# Varying a nanobody interface against a HigA antidote protein

The target is a bacterial addiction module antidote protein of the HigA family.

Target sequence: MDNLKFTPVHPGEILLEDFLEPMGISQEQLAQDIAVSARRIGEVIRGKRPIAADLSLRLSRYFGLSERFWLNLQARYDLEVEKDRLAERLESEVKVRSIGQMAPMPA

Starting nanobody, numbered sequentially and not by an antibody scheme: QLQLVESGGGLVQAGGSMRLSCAASGSTINKIVGWHRQAPGKQRELVAAIGKHVPIYDDSVKGRFTISRDNTKNTVYLQMNSLKVEDTAVYYCARITGPNLSGGAYWGQGTQVTVSS

Structure prediction before any mutation:
Amino acid sequence: MDNLKFTPVHPGEILLEDFLEPMGISQEQLAQDIAVSARRIGEVIRGKRPIAADLSLRLSRYFGLSERFWLNLQARYDLEVEKDRLAERLESEVKVRSIGQMAPMPA
Amino acid sequence: QLQLVESGGGLVQAGGSMRLSCAASGSTINKIVGWHRQAPGKQRELVAAIGKHVPIYDDSVKGRFTISRDNTKNTVYLQMNSLKVEDTAVYYCARITGPNLSGGAYWGQGTQVTVSS
């Protein structure tokens, strides 16, 4: 019996629902304004394509955000999806290195 | 037509906390809404914004401020913790317009936040 899961939110859904729709910006207008293809924007919004670094820079400049904003959303999404796919395999297949073998992190 | 009214400001000691409210009327608050602030002699700057899914924060307040939305009350909140003297400003709530998050519409009168040392 499968457990209930929260579906991770793809950065494309955030782009559409948190930015484009409330600002009244069409996907076509966005694509034109940031000099990328409308197809690429559409694929990102449908969750079929990740936001890569070049798109993150373009979107961040366009919206006046930190240049890492979209990459951070993508990284969070990728980790959540991969944790769901790995389930318990991470614990069963990957060893934890002994504490005495790790260098202390600087403050 | 959408109207936004800020409340909750006042005087607070450094290290303290305060919660601001941005109540919407005339329309549902289904748009990206931002809190901005303007200190004396400085330009108005975005502090935090919230849409449907994720909040956005200026680096200067990340980890100290939390923006949230209560759709049942048509209200956006800004919880401000670990306040510093440099957080002293008039805080404004606005709907974010256009692609630049610093742009806004339906600005209220603002609410003064004063942080004393």

All structures and outcomes below are computed predictions and may differ from what binding experiments would show.

## CDR1 beside target Pro22 and Met23

What the CDR1 change I32L produces is tighter predicted binding. In the starting binder, Ile32 rests against target Met23. Leucine makes only light contact with target Asp18 and Met23, and the neighboring binder residue, Lys31, loses its contact with target Pro22. These contacts do not explain the gain, although leucine branches farther from the backbone and may fit the loop more easily. This mutant becomes the parent, the design on which the next change is made and against which it is judged.

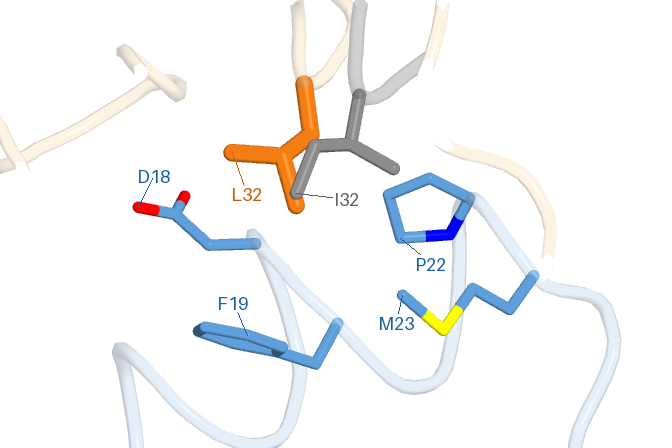
The I32L change, with the old side chain in gray, the new one in orange, and target Asp18, Phe19, Pro22 and Met23 in blue. These views use one predicted model apiece and draw its polar contacts as dashes; the text follows the consensus of the predictions, so the two can differ.

If L32K is introduced at the same position, the predicted result is severe impairment. Whereas leucine brushes target Asp18 and Met23, the lysine mutant cannot be placed reliably on the target. Lysine could in principle pair with the aspartate, but the cost of bringing a charge against the nonpolar surface around Met23 probably matters more. Leu32 stays.

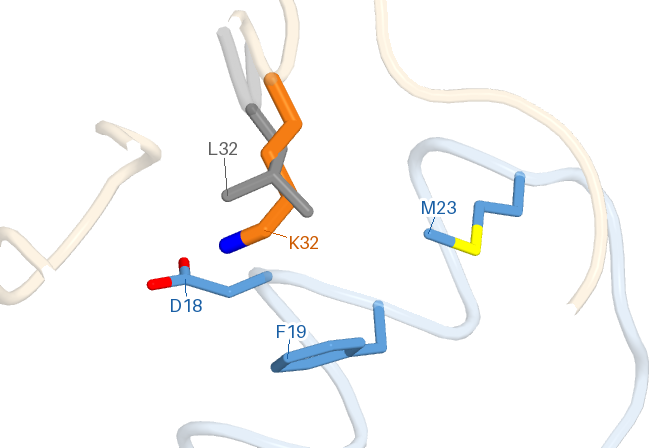
The L32K change, shown with target Asp18, Phe19 and Met23.

Bearing K31D, one position earlier in CDR1, the binder is expected to bind much more strongly. Lys31 has no persistent partner in the parent, while aspartate grazes target Pro22. In CDR3, binder Pro99 also gains a contact with target Phe63. No new salt bridge appears, so the shorter, oppositely charged side chain may act indirectly, by altering how the loops settle on the target. This mutant is the new parent, carrying Asp31 and Leu32.

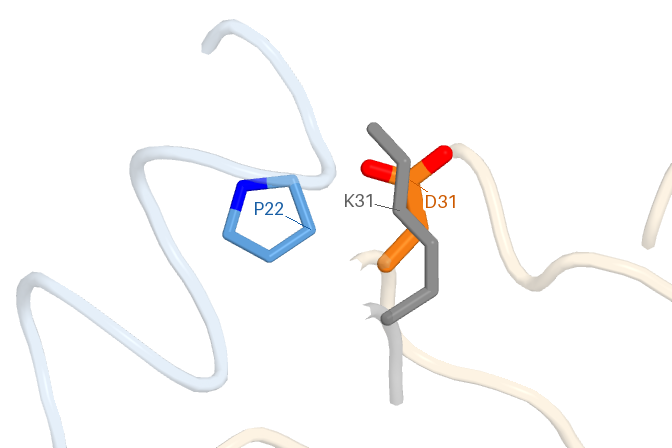
The K31D change, shown with target Pro22.

## The hydrophobic patch and its rim

The CDR3 change G98S produces weaker predicted binding. Glycine and serine both lie just within reach of target Met23, so the contacts offer no explanation. Glycine permits backbone angles that are costly for other residues, and the loop may depend on that freedom. The parent keeps Gly98.

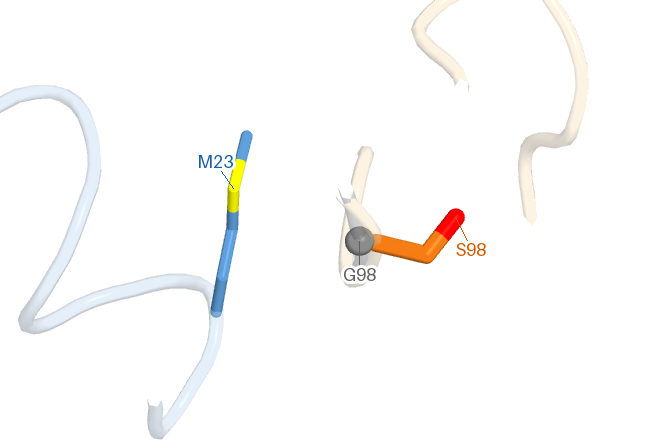
The G98S change, shown with target Met23.

If V54F is introduced into CDR2, binding is predicted to suffer greatly. Binder Val54 lies against target Ile14 and makes a backbone hydrogen bond to target Asp18. Phenylalanine preserves both and extends to target Leu73 and Arg76, while binder His53 gains packing against target Glu17 and a hydrogen bond to Asp18. The contacts alone would therefore suggest an improvement. One possible reading is that the large ring fits only with strain in a space suited to valine. The change is dropped.

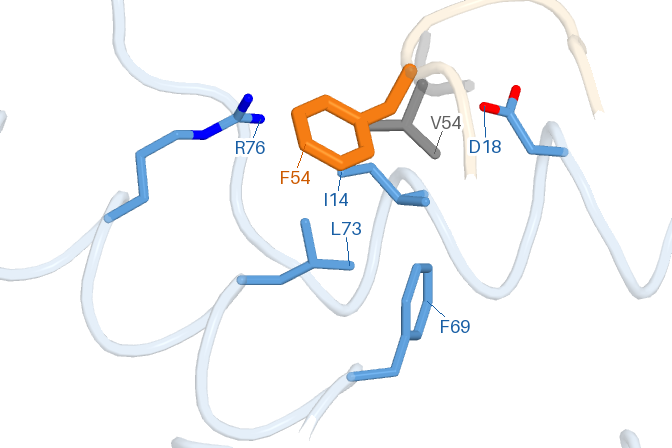
The V54F change among target Ile14, Asp18, Phe69, Leu73 and Arg76.

With L101K in CDR3, the binder is expected to hold the target far less strongly. Binder Leu101 makes a hydrophobic contact with Leu65 in a target loop, but lysine finds no lasting partner, and the binder shifts position. Binder Leu32, Leu46 and His53 pick up contacts with target Phe19, Phe69 and Glu13, respectively. However, His53 loses its packing and backbone hydrogen bond with target Asp18, and binder Val54 leaves target Ile14. A charge at this nonpolar site thus appears to disturb CDR2 as well as its own loop. Leu101 is retained.

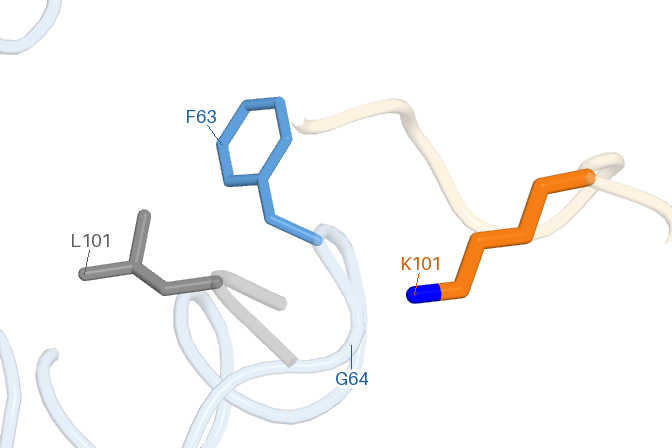
The L101K change with target Phe63 and Gly64, the old binder superimposed on the new pose.

Back in CDR1, what L32M produces is essentially unaltered predicted binding. In the current parent, Leu32 sits against target Pro22, whereas methionine reaches target Asp18, Phe19 and Met23. Binder Asp31 settles more closely onto Pro22, and binder Lys52 loses its packing against target Glu17. The gains and losses may simply cancel, as is plausible for two nonpolar side chains of similar volume. The parent keeps leucine.

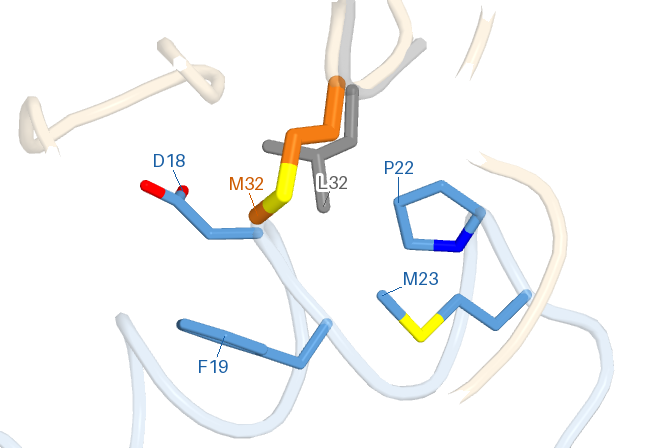
The L32M change, shown with target Asp18, Phe19, Pro22 and Met23.

If P99A is made in CDR3, the prediction is a large loss of binding. The ring of binder Pro99 nestles against target Ile25, Tyr62 and Phe63, and with alanine in its place no dependable arrangement of the complex emerges. Proline offers a nonpolar surface well suited to aromatic rings and also restricts the backbone. Alanine probably gives up both benefits, and Pro99 stays.

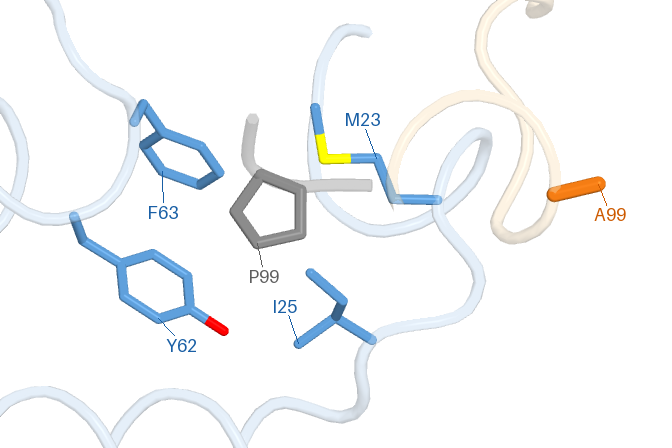
The P99A mutant superimposed on the earlier design's pose, with target Met23, Ile25, Tyr62 and Phe63.

## Binder His53 and the target's acidic helix

Bearing H53R in CDR2, the binder is predicted to bind much less strongly. His53 fits against target Val9, Ile14 and Asp18, with a hydrogen bond to Glu17 and a backbone hydrogen bond to Asp18. Arginine keeps the backbone bond, lies along target Val9 and Glu13, and forms salt bridges with Glu13, Glu17 and Asp18. It gives up target Ile14, however, and binder Lys52 no longer lies against Glu17. Charge pairs near a protein surface must compete with water, and here they seem a poor exchange for the fit of a compact ring. The parent is unchanged.

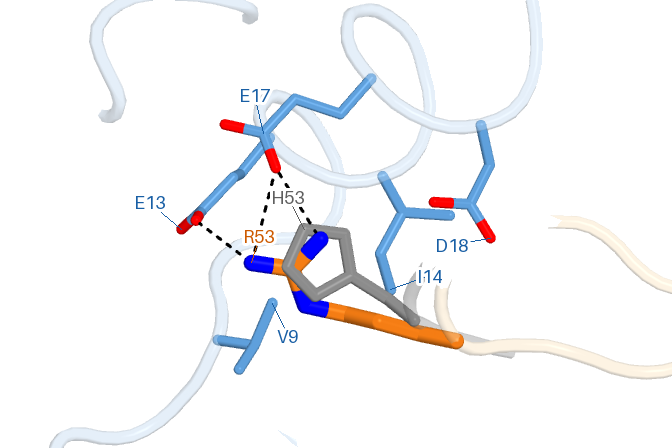
The H53R change among target Val9, Glu13, Ile14, Glu17 and Asp18.

At the same position, H53N produces far weaker predicted binding. The mutant has no trustworthy placement on the target, so its contacts cannot be compared with those of histidine. Asparagine can mimic some of histidine's hydrogen bonding, but it probably offers too little surface to cover target Val9 and Ile14. His53 is kept.

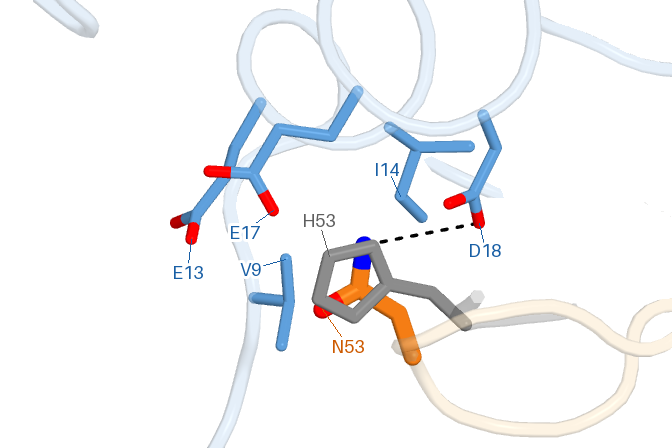
The H53N change among target Val9, Glu13, Ile14, Glu17 and Asp18.

## CDR3 and CDR1 around the hydrophobic patch

If L101M is introduced into CDR3, the expected result is impaired binding. Methionine meets target Phe63 in place of leucine's partner, target Leu65, and binder Ile56 also loses touch with Leu65. The penalty is smaller than with lysine, which suggests that nonpolar character helps here but that leucine's branched shape matters too. The parent keeps Leu101.

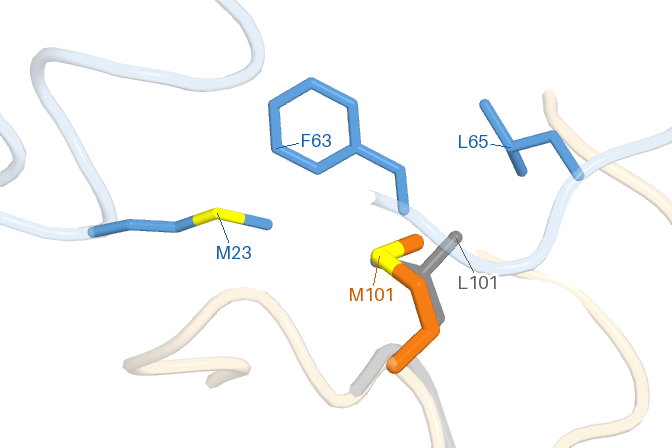
The L101M change, shown with target Met23, Phe63 and Leu65.

Carrying G98Y in the same loop, the binder is predicted to bind far more weakly. Gly98 only skims target Met23, and the tyrosine mutant yields no reliable bound structure. Since serine is unfavorable here and tyrosine more so, the position probably has little room for a side chain, needs glycine's flexibility, or both. Gly98 stays.

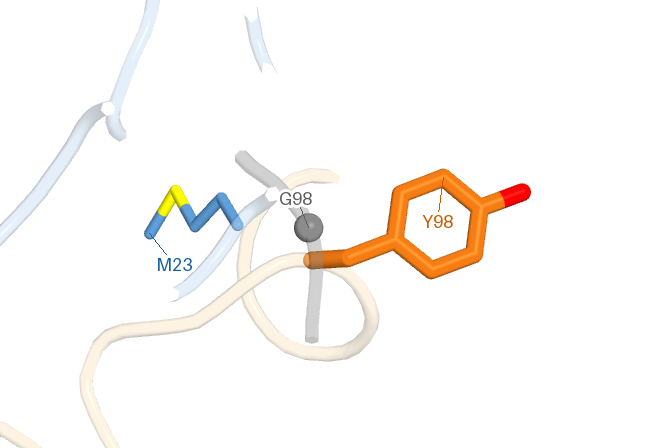
The G98Y change, shown with target Met23.

What V33I produces in CDR1 is tighter predicted binding. Neither valine nor isoleucine keeps up any contact with the target, so the interface does not account for the result. The extra methylene group may improve packing within the nanobody and so support the binding loops. This mutant becomes the parent, now with Asp31, Leu32 and Ile33.

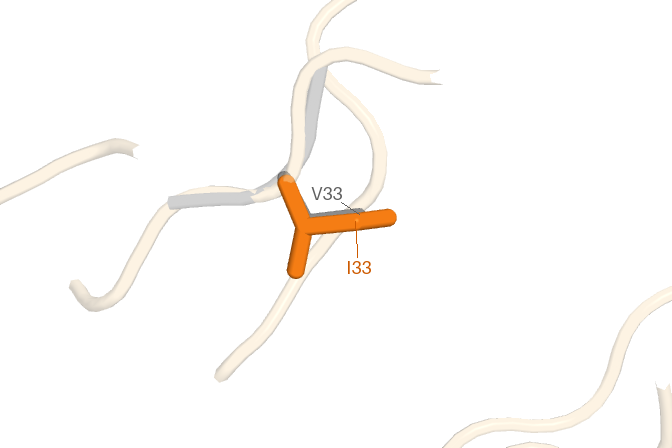
The V33I change, with no target residue near enough to be drawn.

If L32F is introduced next door, the predicted effect is a loss of binding. In this parent, Leu32 makes glancing contact with target Asp18, Pro22 and Met23. Phenylalanine presses more fully against target Phe19, Pro22 and Met23, yet the closer contact brings no benefit. Across the series, the position seems to prefer leucine or methionine, which are nonpolar and adaptable, to a rigid ring, a β-branched chain or a charge. Leu32 is retained.

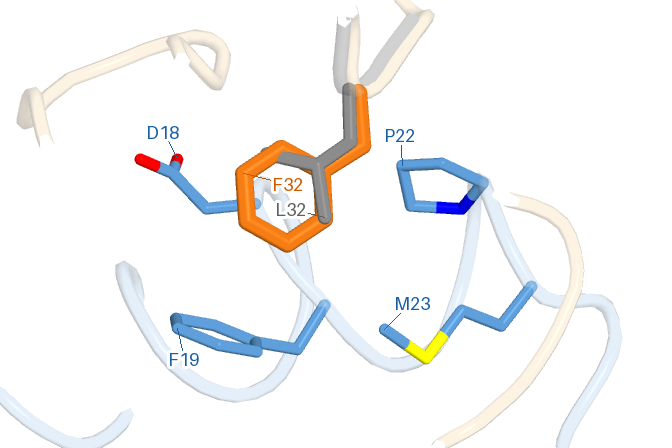
The L32F change, shown with target Asp18, Phe19, Pro22 and Met23.

## CDR2 and the edge near target Pro22

Bearing H53Y in CDR2, the binder is expected to bind less strongly. Tyrosine preserves histidine's contacts with target Val9, Ile14 and Asp18, including the backbone hydrogen bond, and adds packing against Glu13 and Glu17. Its other hydrogen bond goes to Glu13 instead of Glu17. Elsewhere, binder Leu32 and Leu101 close on target Met23, and Leu101 reaches target Phe19, but binder Pro99 loses target Phe63. Tyrosine costs less than arginine or asparagine, suggesting that the site favors a flat ring and that histidine's size and bonding geometry fit best. His53 stays.

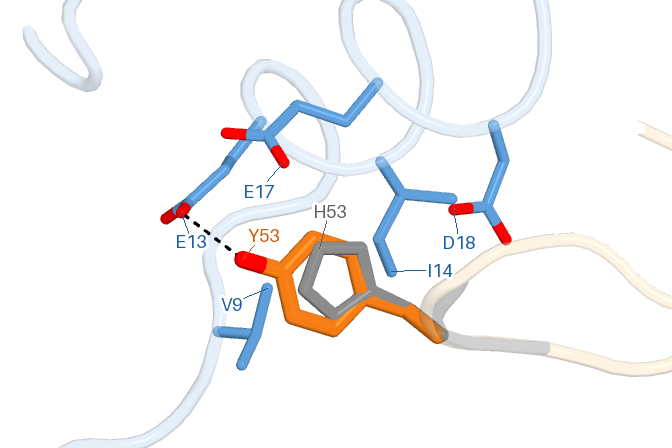
The H53Y change among target Val9, Glu13, Ile14, Glu17 and Asp18.

The CDR1 change N30W produces weaker predicted binding. Asparagine and tryptophan each make only marginal contact with target Pro22, which leaves the loss unexplained. The large indole finds no new partner and may remain exposed or disturb the loop. The parent keeps Asn30.

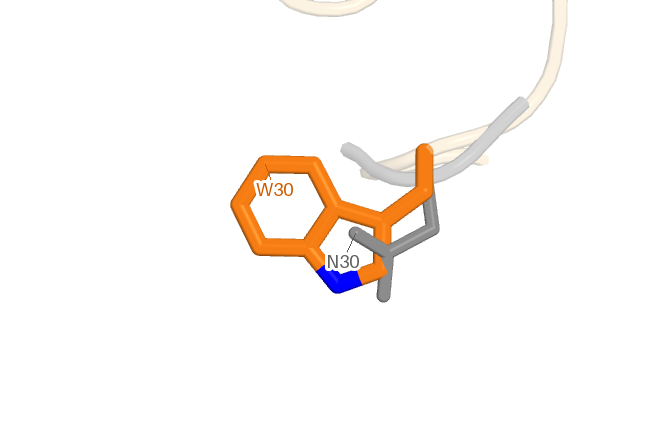
The N30W change, with no target residue near enough to be drawn.

If I56N is introduced into CDR2, the predicted outcome is severe impairment. Binder Ile56 spans a hydrophobic cluster formed by target Phe19, Leu65 and Phe69. Asparagine retains only Phe69, and a new contact between binder Leu32 and Phe19 does not make up the difference. The likely cause is lost nonpolar packing, together with an amide placed among side chains that cannot satisfy its hydrogen bonds. Ile56 is kept.

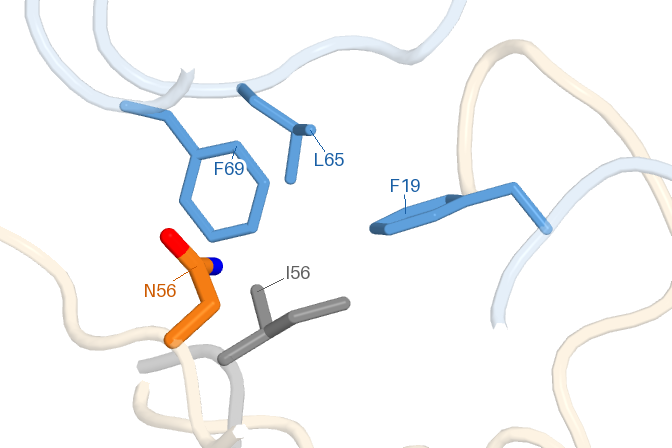
The I56N change, shown with target Phe19, Leu65 and Phe69.

With I96Y in CDR3, the binder is predicted to bind much less strongly. Ile96 lightly touches target Pro22 and Met23, and tyrosine keeps only the touch on Met23. Binder Leu32 gains target Phe19, and binder His53 gains packing against target Glu13 and Glu17, but binder Ile56 loses target Leu65. The bulkier side chain may rearrange the surrounding loops, so that a residue with little direct contact still affects the fit. The change is not carried forward.

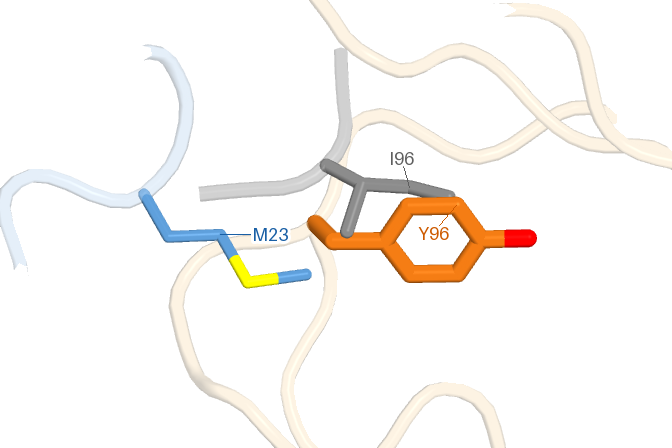
The I96Y change, shown with target Met23.

## The whole complex

The best design of the series combines K31D, I32L and V33I, all in CDR1. It is predicted to bind far more strongly than the starting nanobody, and its interface is modelled with confidence.

Final sequence: QLQLVESGGGLVQAGGSMRLSCAASGSTINDLIGWHRQAPGKQRELVAAIGKHVPIYDDSVKGRFTISRDNTKNTVYLQMNSLKVEDTAVYYCARITGPNLSGGAYWGQGTQVTVSS

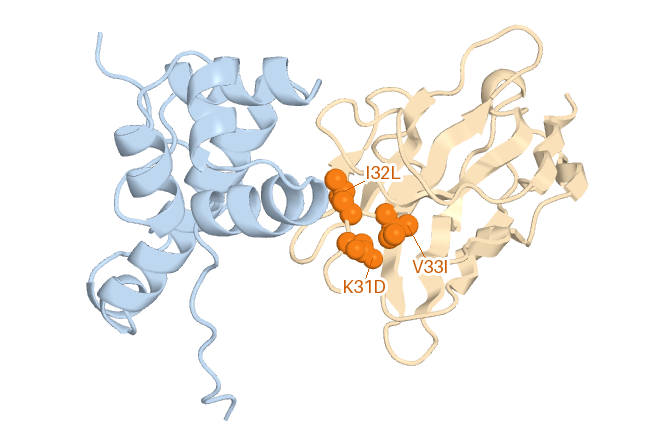
The final complex, with the target in pale blue, the binder in pale orange, and the side chains changed by K31D, I32L and V33I as orange spheres.

## What the target wants from a binder

The predictions favor an interface carried by CDR2 and CDR3. Along the target's acidic helix, binder Lys52 forms a salt bridge with Glu17, and binder Lys52, His53 and Val54 each make a backbone hydrogen bond to Asp18. Among the residues tried, histidine is preferred at position 53 and the compact valine at 54, both lying against target Ile14.

On the hydrophobic patch, the predictions favor nonpolar side chains of particular shapes. Binder Ile56 covers target Phe19, Leu65 and Phe69, binder Pro99 fits against target Ile25, Tyr62 and Phe63, and binder Leu101 meets target Leu65. Around these contacts, the favored binder has aspartate at 31, leucine or methionine at 32, isoleucine at 33 and 96, and glycine at 98.

The changes to avoid, according to the predictions, are lysine at binder position 32 or 101, a polar residue such as asparagine at 56, the loss of Gly98 or Pro99, and larger aromatic side chains at 30, 32, 53, 54 or 96. Added contacts and salt bridges do not by themselves improve predicted binding. The predictions favor keeping the close fit of CDR2 and CDR3 while adjusting the CDR1 residues beside them.